A tryptophan in a loop, flanked by hydrophobic helical surface and with several arginines around the wider site, was the landmark of this target, a restriction endonuclease from Oxalobacteraceae (possibly one domain of it). The binder was a helical miniprotein of 79 residues. All structures here were computed, and each verdict came from a prediction about the interface, not from a measured affinity.

Target sequence: MSLKKLRQLRRQAFEKQNHLCYYCKLPMWEQDQQQFARGQGVPARLVKYGRCTAEHLVARKDGGRDLPENIVAACLWCNASRHRGRQHCAPDPTAYKTRVSQLVGQGIWHPVIASKLARALT

Starting binder: DDDFDDDFDDDLDEIASSSSSTLVSYIAAYKYIKKAIKKAIKELQKKKSKKSEEAAENLNFALPILLFFLEVIIFLLED

Computed backbone of the complex, before any changes:
């Protein structure tokens, strides 16, 4: 499987998802991080956590393939948080989506949200 | 060996290297609490009892909430 195909799958998912993360539904960027940081009011050190990534619903270590049905677009924070600890199976993608949606709906989860809350309190 | 955890911890350490002792203390607390709770979850999961599995699930549920509010405090003190 080539890197080129994985990028195509990610881009297709990104467009299908209207540039929003599969899990947290926050906006993502692919190329222009400076425009994203300016448009979303995100500090430079946090902009990387909004980067669009190819999320494997079934992780590669669990036998997941680079196929359209297995690849969604997820921000770096959600993707990495789900697959953290290579010794552990990733949480079920539906359960994870539900939990992340609940936390984001309460204004929690993402460091970008934490940063905006901190700014609002000053 | 989690590169992602190291990346965020490195971002916090960069803030700490040029910051007040109070901010440094909260960043140290963030990292300590994250490590301690993850260790506690692993130990509880080893026990395989109903009560220990429920405690591990409760800690897994609570950890991102606790870390989120520590992040807010750290970002507040940074400003």
């Amino acid at each position: 499987m080539s890197l080129k195909k994985l990028r195509q799958l990610r881009r297709q998912a990104f467009e299908k998802q209207n540039h929003l993360c599969y899990y947290c539904k926050l906006p993502m960027w692919e190329q222009d991080q400076q425009q994203f940081a300016r448009g979303q009011g995100v500090p430079a050190r946090l902009v990387k956590y909004g980067r669009c990534t190819a999320e494997h619903l079934v992780a590669r270590k669990d036998g997941g393939r680079d196929l359209p049905e297995n690849i969604v677009a997820a921000c770096l924070w959600c993707n990495a948080s789900r697959h953290r600890g290579r010794q552990h199976c990733a949480p079920d993608p539906t359960a994870y989506k539900t939990r992340v949606s609940q936390l984001v709906g309460q204004g929690i989860w993402h460091p970008v949200i934490a940063s905006k809350l901190a700014r609002a309190l000053t | 060996d989690d590169d992602f955890d190291d990346d965020f911890d490195d971002d916090l350490d960069e803030i700490a290297s040029s910051s007040s002792s109070t901010l440094v203390s909260y960043i140290a607390a963030y990292k300590y609490i994250k490590k301690a709770i993850k260790k506690a979850i692993k130990e509880l999961q080893k026990k395989k009892s109903k009560k220990s599995e429920e405690a591990a699930e409760n800690l897994n549920f609570a950890l991102p909430i606790l870390l989120f509010f520590l992040e807010v405090i750290i970002f507040l003190l940074e400003d």

In the starting model, the binder's third helix laid Pro64, Ile65, Phe68, Phe69, Val72, Phe75 and Leu76 along the target's hydrophobic surface around Trp109 and Ala114. Its first helix set Phe4 and Phe8 against the target's Tyr49 and Trp77. Each step mutated the running best, initially this starting design, and was compared with it.

## Step 1: Asn60Arg, Phe61Glu, Phe69Leu

In this binder, Asn60Arg, Phe61Glu and Phe69Leu together left predicted binding about the same. All sat in the third helix, where Asn60 had lacked a steady contact, Phe61 had leaned on the target's Arg99, and Phe69 on its Ile108. Glutamate could in principle pair with arginine, but the variant had no reliable pose to show it. The starting design stayed.

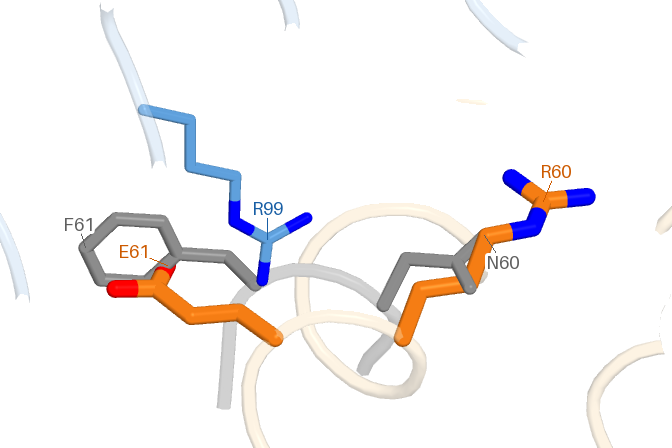
Asn60Arg and Phe61Glu are overlaid on the earlier pose near Arg99, with old side chains gray, new ones orange and target residues blue. Throughout, dashed lines are the polar contacts of just the one model drawn; a bond that most other predictions lack is treated as absent in the text.

## Step 2: Asp2Gln, Val72Ile, Glu78Arg

The variant assessed here carried Asp2Gln, Val72Ile and Glu78Arg, and its predicted binding was weaker than that of the running best. Asp2 had only grazed the target, while Val72 had nestled against the target's Ala114, Leu117 and Ala118. Glu78 had formed a salt bridge with the target's Arg45, so reversing its charge may have introduced repulsion, though the new pose was uncertain.

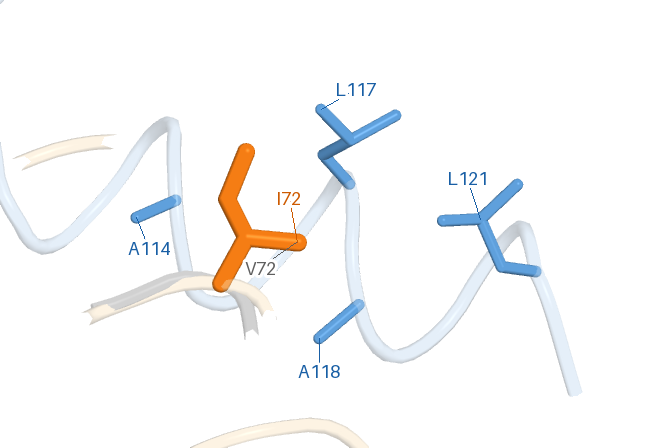
Val72Ile is overlaid on the earlier pose beside the target's Ala114, Leu117, Ala118 and Leu121.

## Step 3: Phe61Val, Leu76Glu, Glu78Met

With Phe61Val, Leu76Glu and Glu78Met, binding was expected to be poorer. The mutations shrank the side chain facing the target's Arg99, put a charge where leucine had met its Ala118, and removed the acid paired with its Arg45. Any of these could have mattered, and no dependable pose emerged.

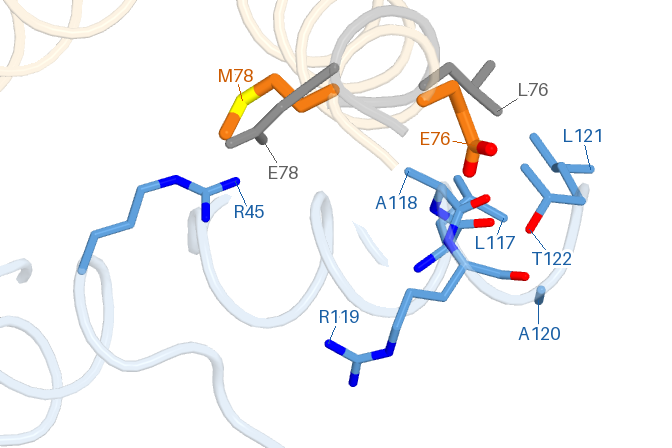
Leu76Glu and Glu78Met are overlaid on the earlier pose near the target's Arg45 and Ala118.

## Step 4: Asp2Pro, Phe61Lys, Phe68Trp

Asp2Pro, Phe61Lys and Phe68Trp reduced predicted binding. Phe68 had sat amid the target's Ile108, Trp109, Ile113, Ala114 and Leu117, where tryptophan may have been too bulky. Lysine at 61 also risked repelling the target's Arg99, while position 2 was peripheral. Without a trustworthy pose, these remained conjectures.

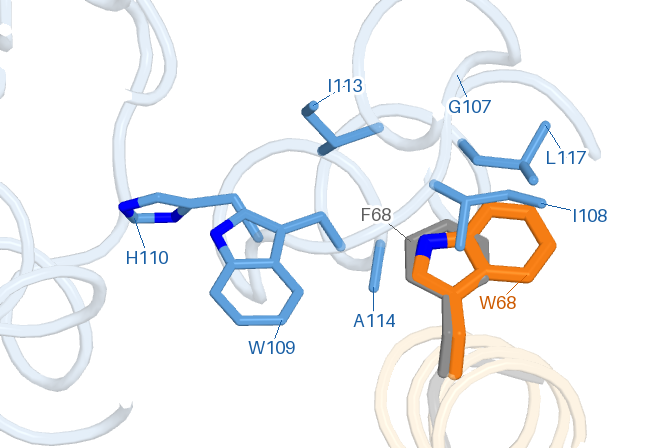
Phe68Trp is overlaid on the earlier pose among the target's Ile108, Trp109, Ile113, Ala114 and Leu117.

## Step 5: Phe75Asp

Here the Phe75Asp variant was assessed, and its modelled binding was weaker than that of the running best. The ring, late in the third helix, had covered the target's Leu46, Ala114 and Ser115. The new pose was unresolved, but a short, charged side chain probably made a poor cover for this largely nonpolar patch.

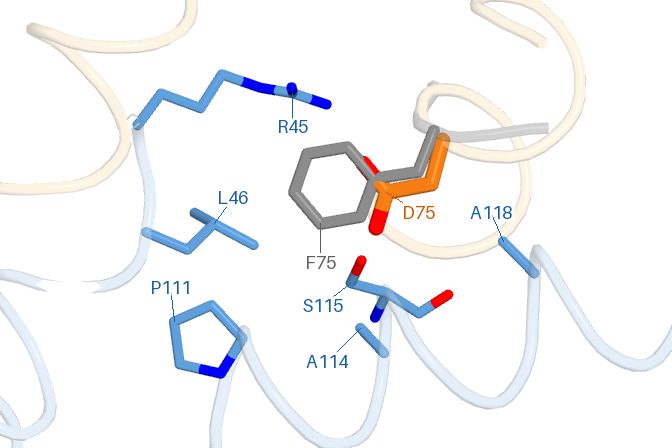
Phe75Asp is overlaid on the earlier pose near the target's Leu46, Ala114 and Ser115.

## Step 6: Asp11Glu

Once Asp11Glu was made, expected binding was poorer. Asp11, in the first helix, had formed a salt bridge with the target's Lys48 and a hydrogen bond with its Tyr49. Glutamate kept the charge and added one methylene group. The variant could not be placed with confidence, and the contacts did not explain the decline.

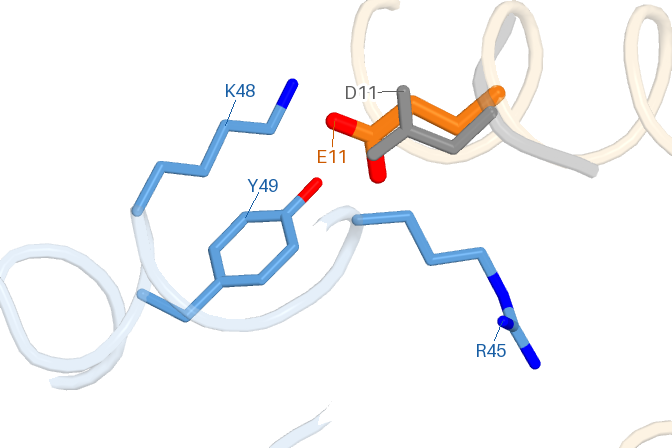
Asp11Glu is overlaid on the earlier pose beside the target's Arg45, Lys48 and Tyr49.

## Step 7: Pro64Asp, Val72Lys, Phe75Asp

Pro64Asp, Val72Lys and Phe75Asp were predicted to reduce binding. Each put a charge on the third helix's hydrophobic face, which had met the target's Trp109, Leu117 and Leu46 at these positions. Burying charges costs them their surrounding water, a plausible penalty, although the pose was unreliable. Phe75Asp alone had already been unfavorable.

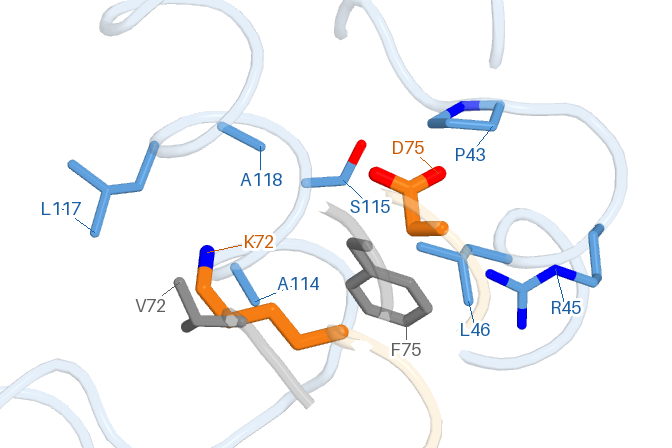
Phe75Asp and Val72Lys are shown near the target's Leu46, Ala114, Leu117 and Ala118.

## Step 8: Phe4His, Ala62Glu, Phe69Tyr

The next variant combined Phe4His, Ala62Glu and Phe69Tyr, and its computed binding fell below that of the running best. Phe4 had touched the target's Tyr49, Trp77, Ala80 and Arg84, and Phe69 its Ile108, while Ala62 had no stable partner. Making both rings more polar may have hurt their packing, but no firm pose tested that idea.

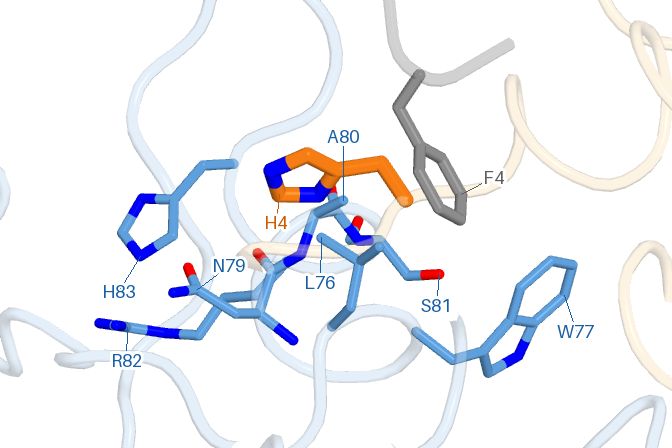
Phe4His is overlaid on the earlier pose near the target's Trp77 and Ala80.

## Step 9: Phe68Asp

With Phe68Asp, binding was expected to be poorer. The mutation replaced the ring in the target's hollow around Trp109 and Ile113 with a small acid. No convincing pose resulted, but together with step 4 this suggested that the hollow suited a nonpolar group of about phenylalanine's size.

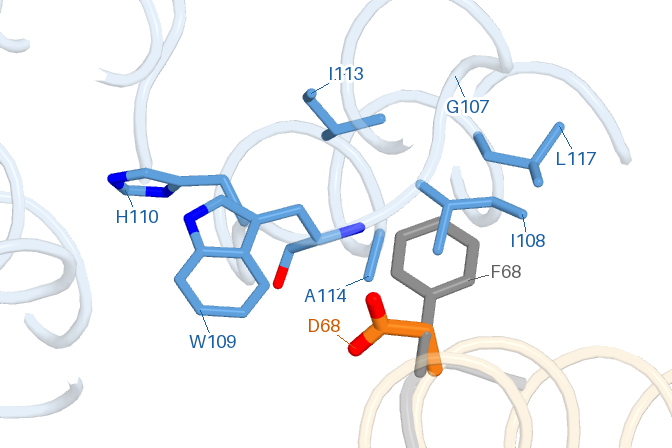
Phe68Asp is overlaid on the earlier pose among the target's Ile108, Trp109, Ile113 and Leu117.

## Step 10: Asn60Tyr

In this binder, Asn60Tyr greatly boosted predicted binding. Where asparagine had made no lasting contact, tyrosine lay against the target's loop at Gly85 and Arg86 and hydrogen-bonded to the Gly85 backbone. Glycine leaves its backbone exposed, which probably suited a flat ring with a polar tip.

The pose also shifted. The binder's Phe8 left the target's Pro111 for its Leu76 and Ala80, the binder's Glu57 reached Pro91, and Asp11 lost its links to Lys48 and Tyr49. This variant became the running best.

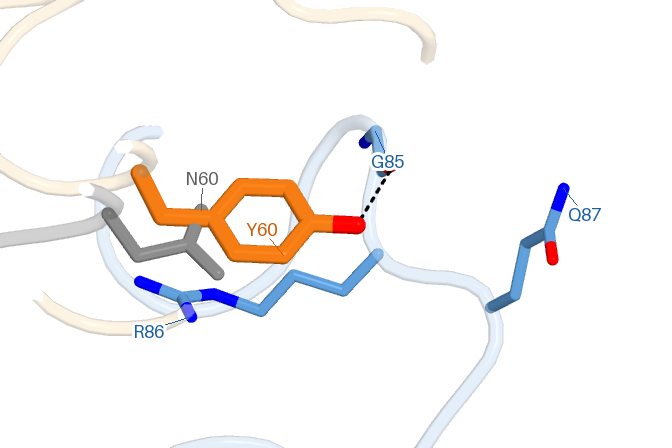
Asn60Tyr is shown by the target's Gly85, Arg86 and Gln87, with the old binder overlaid on the new pose.

## Step 11: Asn58Trp

The Asn58Trp variant was assessed next, and its predicted binding was weaker than that of the running best. Asn58, in the third helix, had hydrogen-bonded to the target's Arg99, whereas tryptophan merely rested against it. The binder's Glu57 also lost touch with the target's Pro91. Arg99 apparently preferred a polar partner at this position.

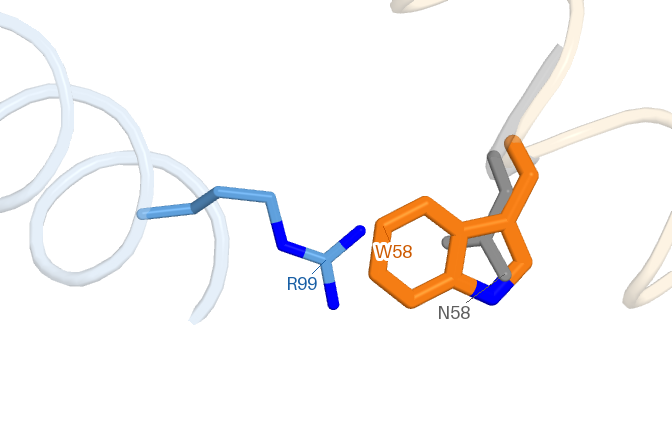
Asn58Trp is shown beside the target's Arg99.

## Step 12: Asp3Glu

After Asp3Glu, expected binding was comparable. Asp3, at the start of the first helix, had only brushed the target's Arg84 and Gly85, and glutamate held no steady contact. The binder's Phe4 lost its contact with the target's Trp77, without evident cost. The mutation was not kept.

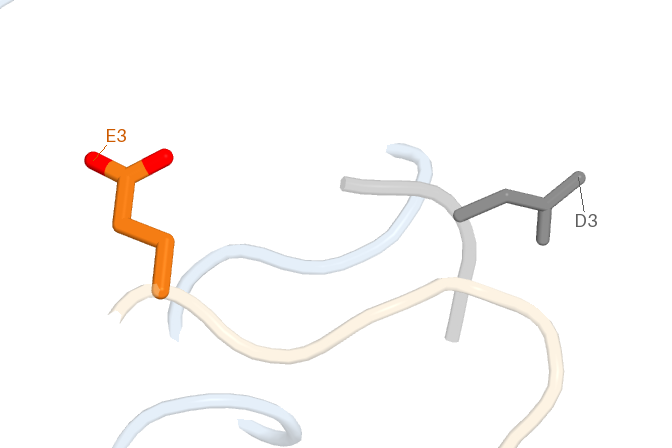
Asp3Glu is shown with the old binder overlaid on the new pose and no target residue close enough to draw.

## Step 13: Asp11Glu, Ser19Ala, Leu67Gln

Asp11Glu, Ser19Ala and Leu67Gln together boosted predicted binding. Gln67, in the third helix, kept leucine's contact with the target's Trp77 and added hydrogen bonds to its Tyr49 and Arg84, as an amide can and leucine cannot. Asp11 had been paired with the target's Arg45, whereas Glu11 lay along that residue and bridged to Lys48. Loop position 19 stayed clear of the target.

Elsewhere, the binder's Asp5 and Tyr30 engaged the target's Arg84, and Phe4 met Tyr49 while Phe8 lost it. Asp11Glu had been unfavorable in step 6, so either its context had changed or its companions outweighed it. All three mutations were carried forward.

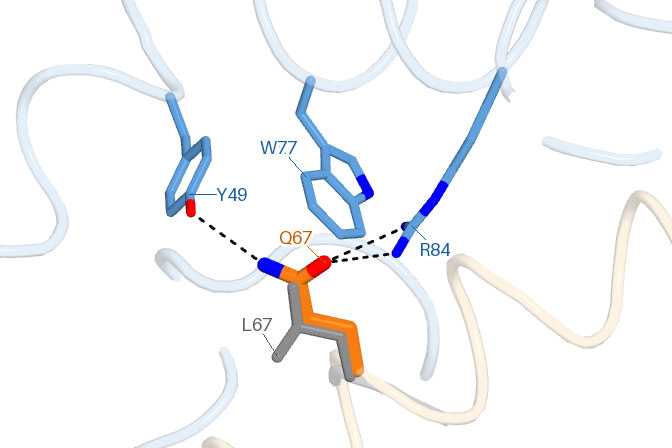
Leu67Gln is shown among the target's Tyr49, Trp77 and Arg84.

## Step 14: Glu57His, Asn58Leu, Ile65Thr

This variant carried Glu57His, Asn58Leu and Ile65Thr, and its modelled binding was weaker than that of the running best. His57 touched the target's Pro91 but gave up a salt bridge to Arg86. Leu58 lost the hydrogen bond to the target's Arg99, and Thr65 lost isoleucine's packing against its Leu103 and Trp109. These losses offered a likely explanation, though their shares could not be separated.

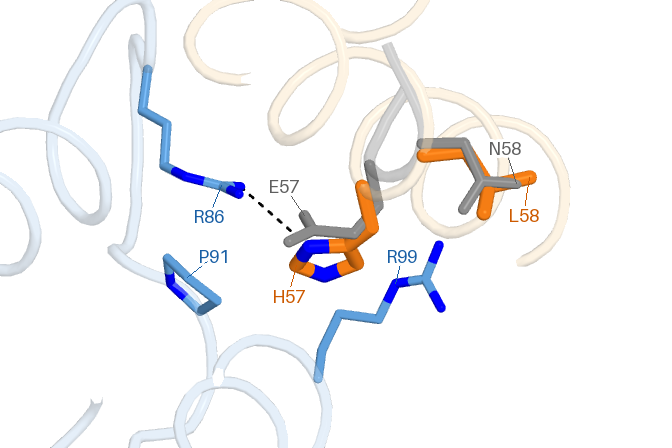
Glu57His and Asn58Leu are shown near the target's Arg86, Pro91 and Arg99.

## Step 15: Asn58Asp, Phe75Leu, Asp79Asn

With Asn58Asp, Phe75Leu and Asp79Asn, binding was expected to be better. Asp58 turned the hydrogen bond with the target's Arg99 into a salt bridge. Leu75 gave up the target's Pro43 and Ala114 but still covered Leu46, Ser115 and Ala118, and the binder's Leu76 reached Leu121. Terminal position 79 had no partner before or after. The charge pair was a plausible contributor, though never tested alone, and the trio joined the running best.

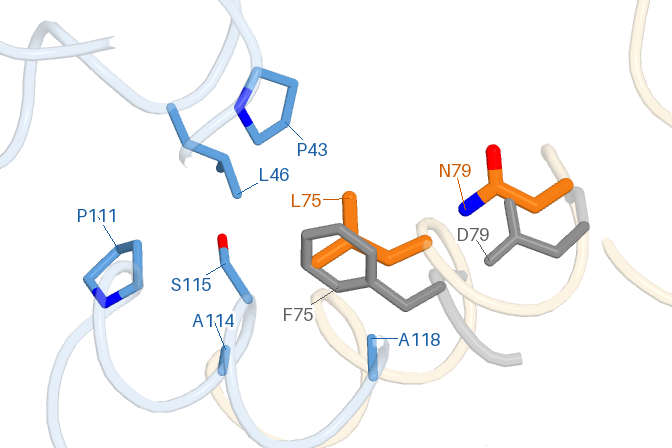
Phe75Leu and Asp79Asn are shown with the target's Leu46, Ser115 and Ala118.

## Step 16: Tyr60Val, Leu75Trp, Leu76Ile

Tyr60Val, Leu75Trp and Leu76Ile reduced predicted binding. Val60 only skimmed the target, losing tyrosine's packing on Gly85 and Arg86, and the binder's Glu57 lost its bridge to Arg86. Trp75 exchanged the target's Leu46 for Arg119, and Ile76 exchanged Leu121 for Thr122. Both the loop contact and the hydrophobic fit may have suffered.

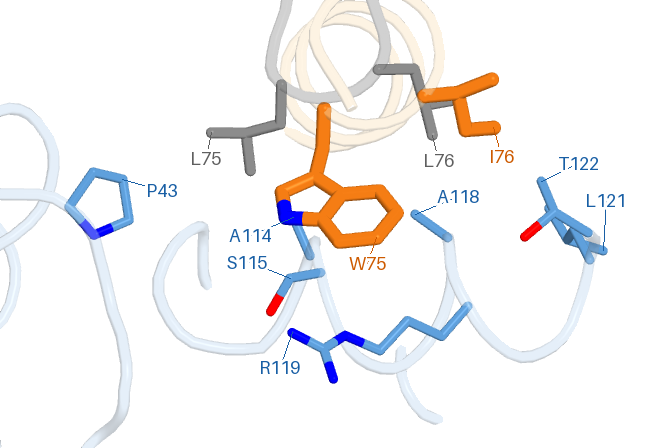
Leu75Trp and Leu76Ile are shown near the target's Ala118, Arg119, Leu121 and Thr122.

## Step 17: Glu11Asp, Tyr60Gln, Leu75Asp

The variant with Glu11Asp, Tyr60Gln and Leu75Asp had far weaker predicted binding than the running best. Asp11 kept the target's Lys48 but lost Arg45, and Gln60 scarcely reached the loop that tyrosine had covered. Asp75 gained a salt bridge to the target's Arg45 and a hydrogen bond to Ser115, but abandoned Leu46 and Ala118. The new polar contacts apparently could not repay the combined losses.

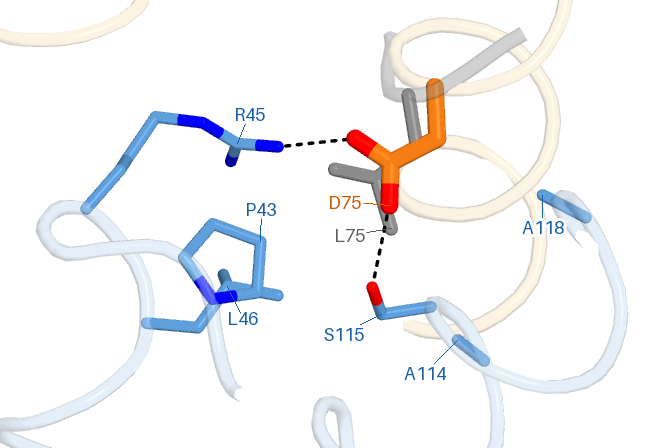
Leu75Asp is shown near the target's Arg45, Leu46, Ser115 and Ala118.

## Step 18: Tyr60Phe, Gln67Ile, Glu71Phe

With Tyr60Phe, Gln67Ile and Glu71Phe, expected binding was much poorer. Phe60 moved from the target's Gly85 and Arg86 to Gln87. Ile67 still met the target's Trp77 but could not hydrogen-bond to Tyr49 or Arg84. Phe71 traded a salt bridge with the target's Arg45 for packing against Leu46, Tyr49, Trp77 and Pro111. The binder's Tyr30, Glu57 and Asp58 also lost their arginine partners, suggesting that extra hydrophobic contact could not replace the polar network.

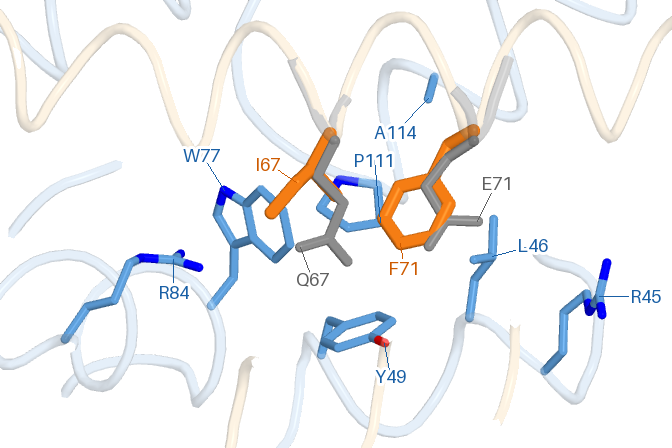
Glu71Phe and Gln67Ile are shown among the target's Arg45, Tyr49, Trp77 and Arg84.

## Step 19: Glu43Lys

Glu43Lys did not appreciably alter predicted binding. This position in the binder's second helix had no steady target contact with either charge, which probably explained the indifference. The mutation was not retained.

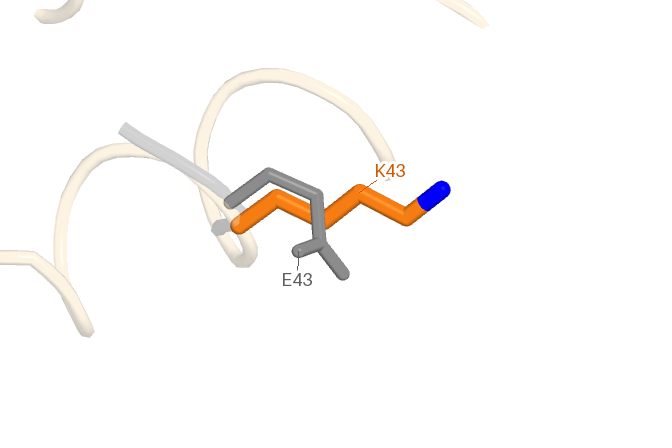
Glu43Lys is shown with no target residue near enough to draw.

## What the target wanted

The best design came from step 15 and carried Asp11Glu, Ser19Ala, Asn58Asp, Asn60Tyr, Leu67Gln, Phe75Leu and Asp79Asn. Its interface was modelled with confidence, and its predicted binding was far better than at the start.

Final binder: DDDFDDDFDDELDEIASSASSTLVSYIAAYKYIKKAIKKAIKELQKKKSKKSEEAAEDLYFALPILQFFLEVIILLLEN

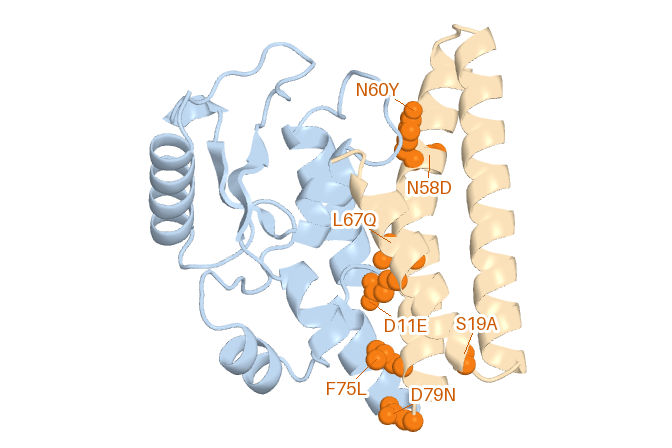
The final complex shows the target in pale blue, the binder in pale orange and the side chains changed from the start as orange spheres.

The predictions favored a hydrophobic stripe along the binder's third helix. Phe68 sat against the target's Trp109 and Ile113, supported by Phe61, Pro64, Ile65, Phe69, Val72, Leu75 and Leu76, while the first helix's Phe4 covered the target's Tyr49 and Trp77. They also favored tyrosine at binder position 60, against the target's Gly85 and Arg86, the only mutation shown to help on its own.

Around that core, the favored design answered the target's basic residues with acids: Asp5 for Arg84, Glu11 for Arg45 and Lys48, Glu57 for Arg86, Asp58 for Arg99, and Glu71 for Arg45. The binder's Gln67 supplied hydrogen bonds to Tyr49 and Arg84. Much of this evidence came from combined mutations.

The predictions argued most directly against aspartate at binder positions 68 and 75 and tryptophan at 58. Less directly, they discouraged replacing Tyr60, enlarging 68 or 75 to tryptophan, and exchanging the polar residues at 57, 67 and 71 for side chains that gave up their salt bridges or hydrogen bonds.